Interviewer: The starting design is a 92-residue minibinder: MSEKEVLILLLSQFEIFSGIKVYDGSAYKNGWVFFKRKKSHYAARIYKRNNIFSLEFEKKSKSRSTRIEIEFFEKDVNYVIPDIIEIMLKLL

Its target is a DUF1508 domain-containing protein from Alphaproteobacteria: MTDPSSRPFLIKKDAEGHFRLTVRTTRYNSQGYPLVTATLQDELFKTANAARAFAQENFKAKPGEYSTK

Folding the sequences together gives this model.
């Protein structure tokens, strides 16, 4: 299971030239079982900086928490 | 449990909590189940690799699409169903 704890915000350009944001989280349910959820956000961005601004405002993303992989 | 068995189990639970009919026995093709609700199209599939299931659940409308992927251990299936269903319901 991929560990997104250090870089949960993936910003990647799609085939149509739009940047997209995927937010990955690891959660443990009330019984202690892990789930890793990766959610592709609905929004389209013209630049990577716009996607980062969105992530900062809506998910409290910090500078070291982004990936492009 | 097999990939197909887990997907059918999850979709049956999803139908109970959502009130939406998703699976009718003939909808499973090439690992995918498709359904519609309101103005959106949904797709679900599951695959297993190294004892980890990955459920993909996708919502598409005319101009937008979003997708979730949920990874969980095969050994944990019976203990994480409610959490998976809750996540799927939030996408609707």
């Amino acid at each position: 299971m991929t560990d997104p704890s250090s870089r949960p915000f993936l910003i990647k350009k799609d085939a149509e030239g739009h940047f997209r944001l995927t937010v990955r989280t690891t959660r443990y349910n009330s019984q202690g079982y892990p789930l890793v959820t990766a959610t592709l956000q609905d929004e389209l961005f013209k630049t990577a900086n716009a996607a980062r601004a969105f992530a900062q405002e809506n998910f409290k993303a910090k500078p070291g928490e982004y990936s492009t992989k | 449990m097999s990939e197909k068995e887990v997907l059918i189990l999850l979709l049956s639970q999803f139908e109970i909590f959502s009130g939406i009919k998703v699976y009718d026995g003939s909808a499973y093709k090439n690992g995918w189940v498709f359904f519609k609700r309101k103005k959106s199209h949904y797709a679900a599939r599951i695959y297993k690799r190294n004892n980890i299931f990955s459920l993909e659940f996708e919502k598409k409308s005319k101009s937008r699409s979003t997708r979730i992927e949920i990874e969980f251990f095969e050994k944990d299936v019976n203990y994480v169903i409610p959490d998976i269903i809750e996540i799927m319901l939030k996408l609707l």

How do the two fit together?

Designer: All structures and outcomes here come from computation, not laboratory measurement. Binder strand 4 pairs with a target strand, with backbone hydrogen bonds from R67, E69 and E71 to target L40, A38 and V36. Binder helix 2 lies against target N29, Y33 and L35, while binder I52 and F73 meet target M1.

Interviewer: The first round changes the binder from T to V at position 66 and Y to N at position 79. What happens?

Designer: T66 grazes target L40 and D42, while Y79 rests on target Y33 and makes a backbone hydrogen bond to target N29. The pair is predicted to be tolerated, with no gain, so the start remains the current lead. V66 has no steady contact, and binder S65 loses its bond to target R20. N79 keeps both contacts and adds a hydrogen bond to target Y33, perhaps offsetting the missing ring.

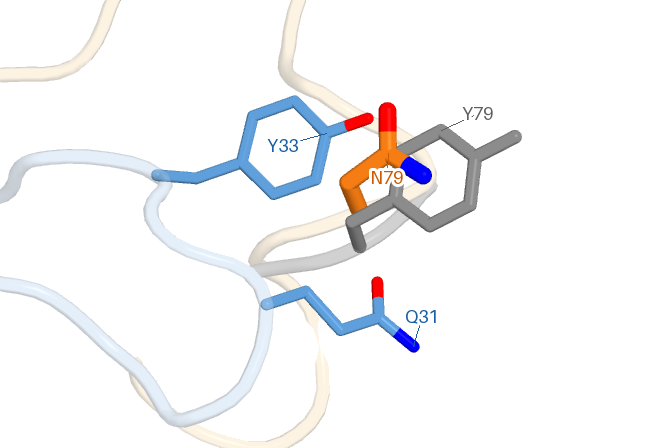
Y to N at position 79 near target Q31 and Y33, with the old side chain gray, the new one orange and target residues blue. Dashes in these pictures mark polar contacts in a single prediction; the text follows the consensus of the predictions, so the two can differ.

Interviewer: What about E to F at position 71?

Designer: E71 pairs with the backbone of target V36. The variant ranks about the same. F71 keeps the pairing and leans on that valine, while the bond to target R20 is lost. The pairing probably survives because it needs no particular side chain.

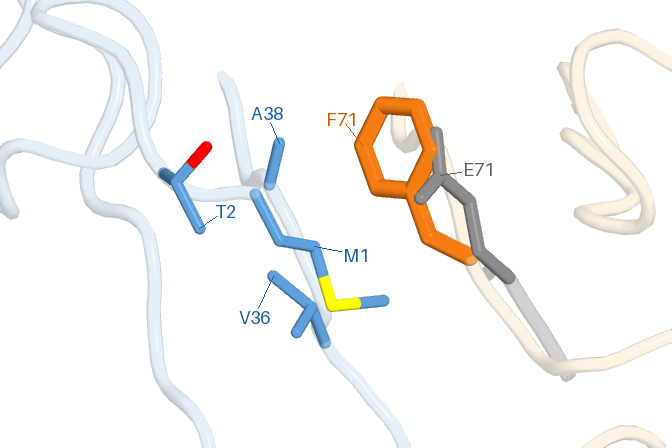
E to F at position 71, with target M1, T2, V36 and A38.

Interviewer: And I to W at position 52, with F to K at position 72?

Designer: I52 sits against target M1, and F72 only brushes target M1 and P34. This is predicted to be severely damaging. No reliable binding arrangement emerges, so contacts cannot tell us whether added bulk or added charge is responsible.

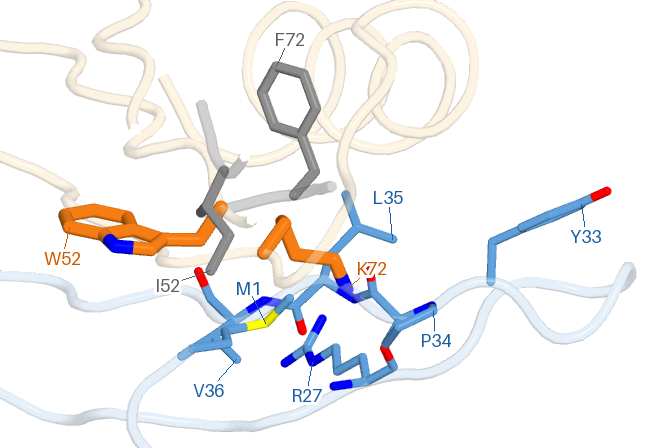
I to W at position 52 and F to K at position 72, overlaid on the earlier pose near target M1 and P34.

Interviewer: How does E to D at position 71 fare?

Designer: The glutamate bonds to target V36 through its backbone, and shortening it leaves the modelled interface about level. D71 retains that bond and touches target M1, though the bond to target R20 disappears.

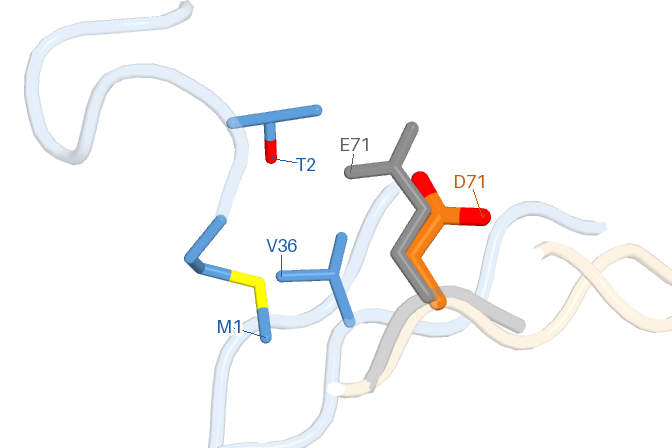
E to D at position 71, beside target M1, T2 and V36.

Interviewer: Take Y to L at position 79 and V to T at position 80.

Designer: Y79 engages target N29 and Y33, and V80 covers target Y33 and L35. The modelled interface deteriorates sharply. L79 meets target Q31 instead, T80 keeps only target L35, and binder D83 loses its contacts. Binder I70 reaches target L35 and binder E86 forms a salt bridge with target R27, but these apparently cannot replace the helix's original hold.

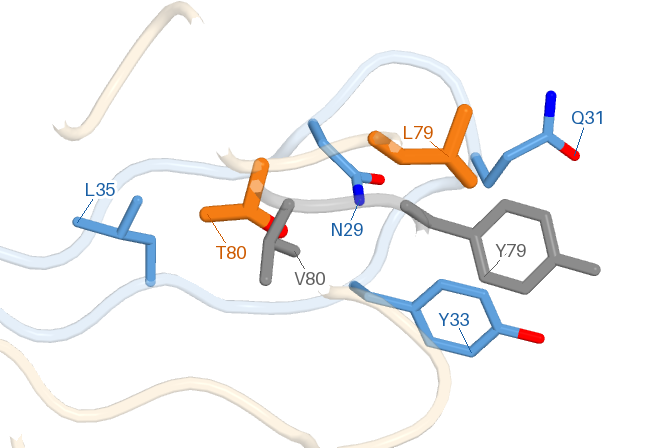
Y to L at position 79 and V to T at position 80, with target N29, Q31, Y33 and L35.

Interviewer: What does I to M at position 68 do?

Designer: I68 rests against target T39. The mutation is predicted to be tolerated, without benefit. M68 only skims target A38 and T39, and the bond to target R20 goes, suggesting that neither original contact is essential.

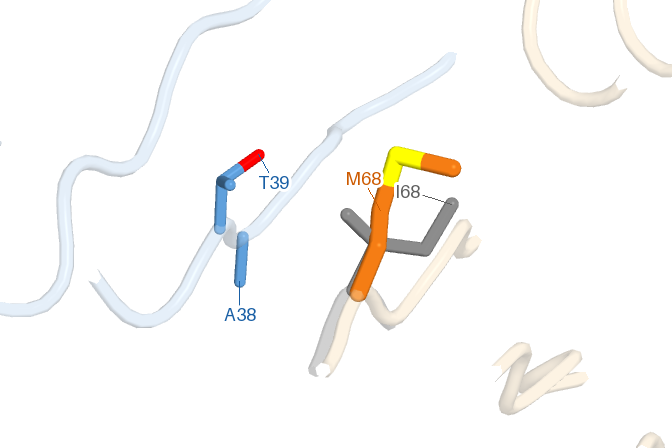
I to M at position 68, near target A38 and T39.

Interviewer: And E to L at position 71, with D to Y at position 83?

Designer: E71 pairs with target V36, while D83 hydrogen-bonds to target N29 and touches target L35. The variant ranks far worse and cannot be placed with confidence. Since position 71 accepts other side chains, the bulky tyrosine is the likelier cause, though it is not isolated.

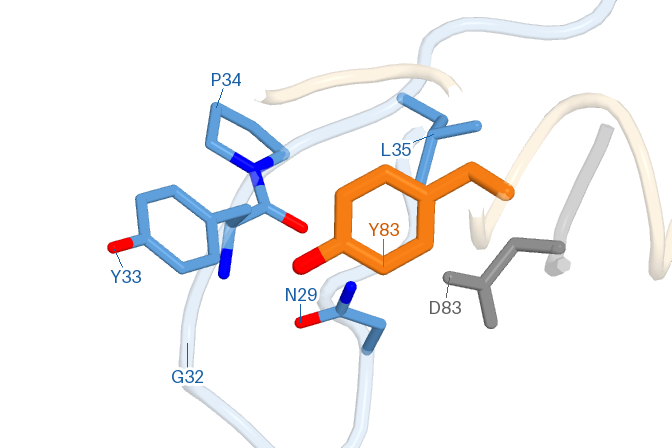
D to Y at position 83, overlaid on the earlier pose near target N29, Y33 and L35.

Interviewer: What follows from F to N at position 73 and D to E at position 83?

Designer: F73 lies against target M1 and P34, and D83 bonds to target N29. This is expected to be a much weaker binder. N73 has no stable contact, E83 touches target N29 and L35 without the hydrogen bond, and binder I52 leaves target M1. New contacts with target D42, L35 and R27 seem insufficient, and either mutation could be responsible.

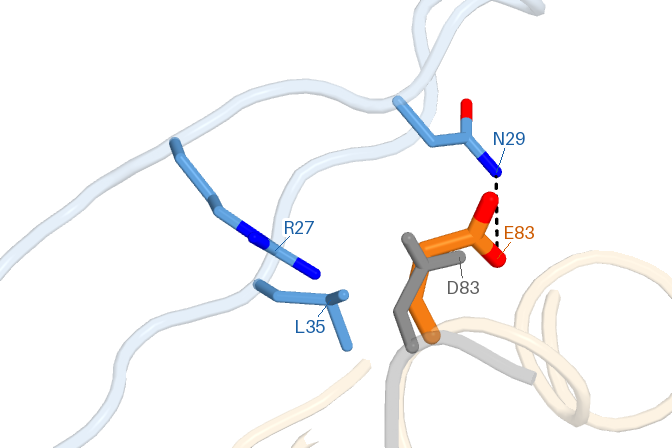
D to E at position 83, with target R27, N29 and L35.

Interviewer: How about E to W at position 69 and F to Y at position 72?

Designer: E69 pairs with target A38, and F72 lightly touches target M1 and P34. The combination is predicted to be highly damaging. Without a dependable pose, the cause stays unclear.

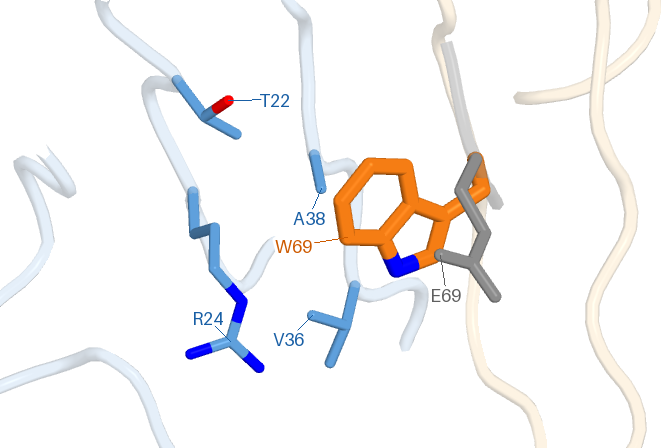
E to W at position 69, overlaid on the earlier pose near target T22, R24, V36 and A38.

Interviewer: And E to R at position 69, with D to L at position 83?

Designer: The old residues hydrogen-bond to target A38 and N29, respectively. The variant ranks worse. R69 keeps the backbone pairing and leans on target A38. L83 touches target R27, N29 and L35, and other contacts form with R27 and L35, but binder V80 leaves target Y33. Leucine's side chain cannot hydrogen-bond, which may outweigh the extra packing.

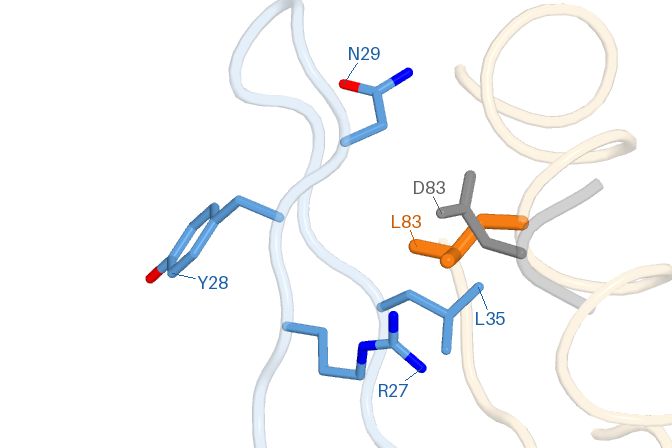
D to L at position 83, beside target R27, Y28, N29 and L35.

Interviewer: Consider D to S at position 83 and I to V at position 84.

Designer: D83 contacts target N29 and L35, and I84 just reaches that leucine. The ranking is essentially unchanged. S83 preserves the hydrogen bond to target N29 and the contact with target L35, which V84 still grazes. A short polar side chain seems sufficient at 83, even uncharged.

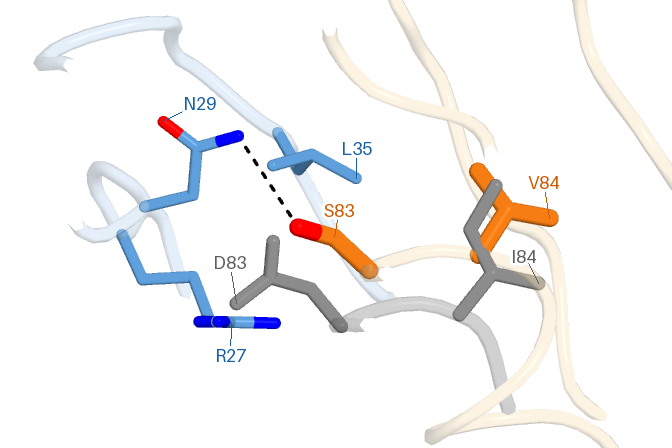
D to S at position 83 and I to V at position 84, with target R27, N29 and L35.

Interviewer: What about I to E at position 84?

Designer: I84 makes only glancing contact with target L35. The mutation is predicted to be very damaging, and no trustworthy pose results. Glutamate may put a charge where the helix needs a nonpolar group, either for its own fold or to face the target.

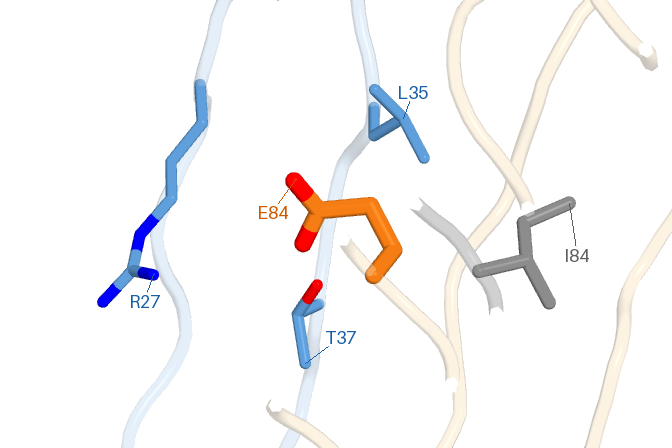
I to E at position 84, overlaid on the earlier pose near target R27, L35 and T37.

Interviewer: And D to W at position 76?

Designer: D76 rests on target Y33. The modelled interface deteriorates. W76 covers target Y33 and P34, binder I70 and I87 gain packing, and the bond to target R20 is lost. Tolerated variants lose that bond too, so the contacts do not explain the decline.

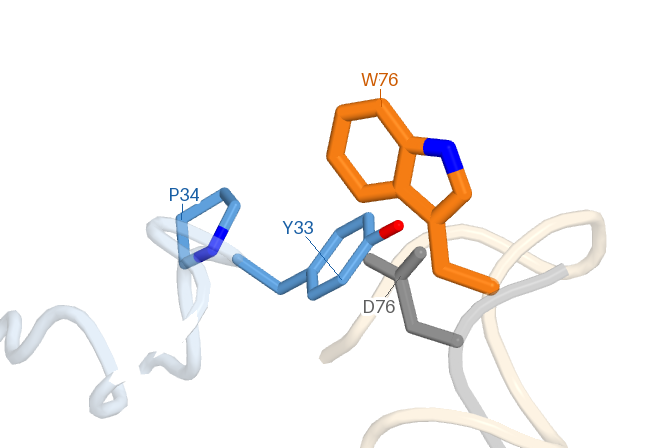
D to W at position 76, near target Y33 and P34.

Interviewer: What comes of T to R at position 66 and E to V at position 71?

Designer: T66 skims target L40 and D42, and E71 pairs with target V36. This ranks about level, so the start is still the current lead. R66 hardly reaches target D42, and V71 keeps the pairing, again suggesting that the backbone matters most there.

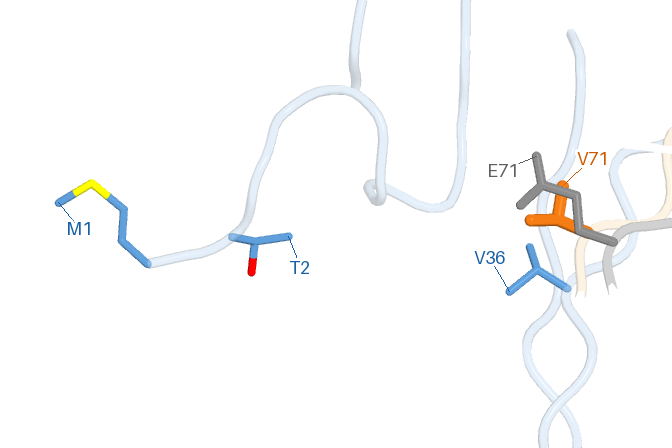
E to V at position 71, with target M1, T2 and V36.

Interviewer: How does T to G at position 66 fare?

Designer: The threonine has only faint contacts with target L40 and D42. The mutation is predicted to be advantageous, and this design becomes the current lead. G66 merely brushes target L40, so no new contact explains it. Glycine's flexibility might let the strand settle more comfortably.

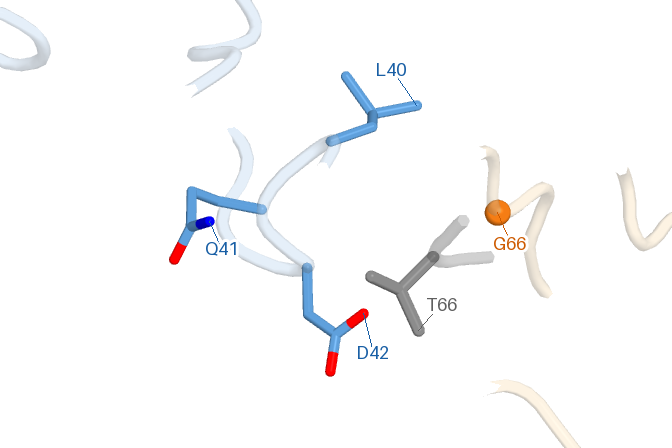
T to G at position 66, beside target L40, Q41 and D42.

Interviewer: With G66 carried forward, what about I to Y at position 52 and I to L at position 87?

Designer: I52 lies against target M1, and I87 grazes target R27 and T37. The modelled interface improves over the current lead, and both mutations are kept. Y52 retains its packing and hydrogen-bonds to the backbone of target M1, while L87 stays peripheral. Binder I70 now meets target T37, and binder E71 meets target M1. The tyrosine hydroxyl plausibly helps, but neither mutation appears alone.

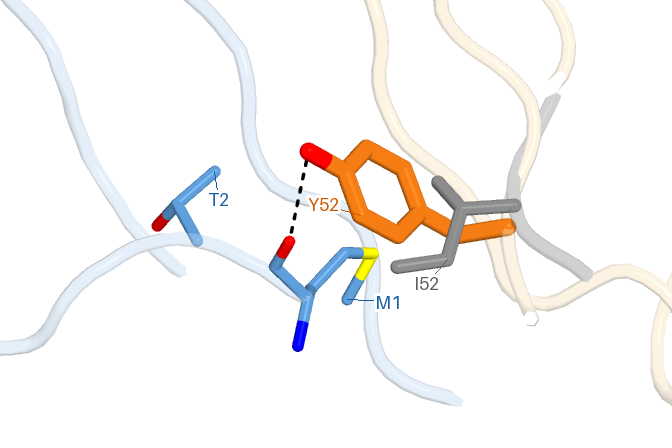
I to Y at position 52, with target M1 and T2.

Interviewer: Which design ranks best overall?

Designer: The one carrying Y52, G66 and L87, which is expected to be a much stronger binder than the start: MSEKEVLILLLSQFEIFSGIKVYDGSAYKNGWVFFKRKKSHYAARIYKRNNYFSLEFEKKSKSRSGRIEIEFFEKDVNYVIPDIIELMLKLL

Its confidently predicted interface retains the strand pairing and includes salt bridges from binder R64, E71 and D83 to target D42, R24 and R27, respectively.

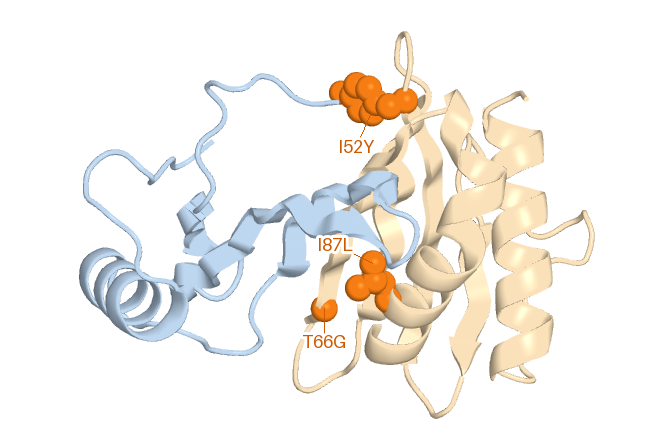
The whole final complex, with the target pale blue, the binder pale orange and side chains that differ from the start as orange spheres.

Interviewer: So what does this target want from a binder?

Designer: The predictions favor a strand whose positions 67, 69 and 71 pair with target L40, A38 and V36, with glycine at 66 and considerable side-chain freedom at 71. Around target M1 and P34, they favor binder F73 and Y52, the latter seen only alongside L87.

On the helix, they favor tyrosine or asparagine at 79 to engage target N29 and Y33, nonpolar residues at 80 and 84 near target L35, and a short hydrogen-bonding side chain at 83 for target N29.

They disfavor glutamate at 84 and tryptophan at 76. Tryptophan at 52 or 69, replacing F72 or F73, and larger residues at 83 also look risky, although that evidence comes only from paired mutations.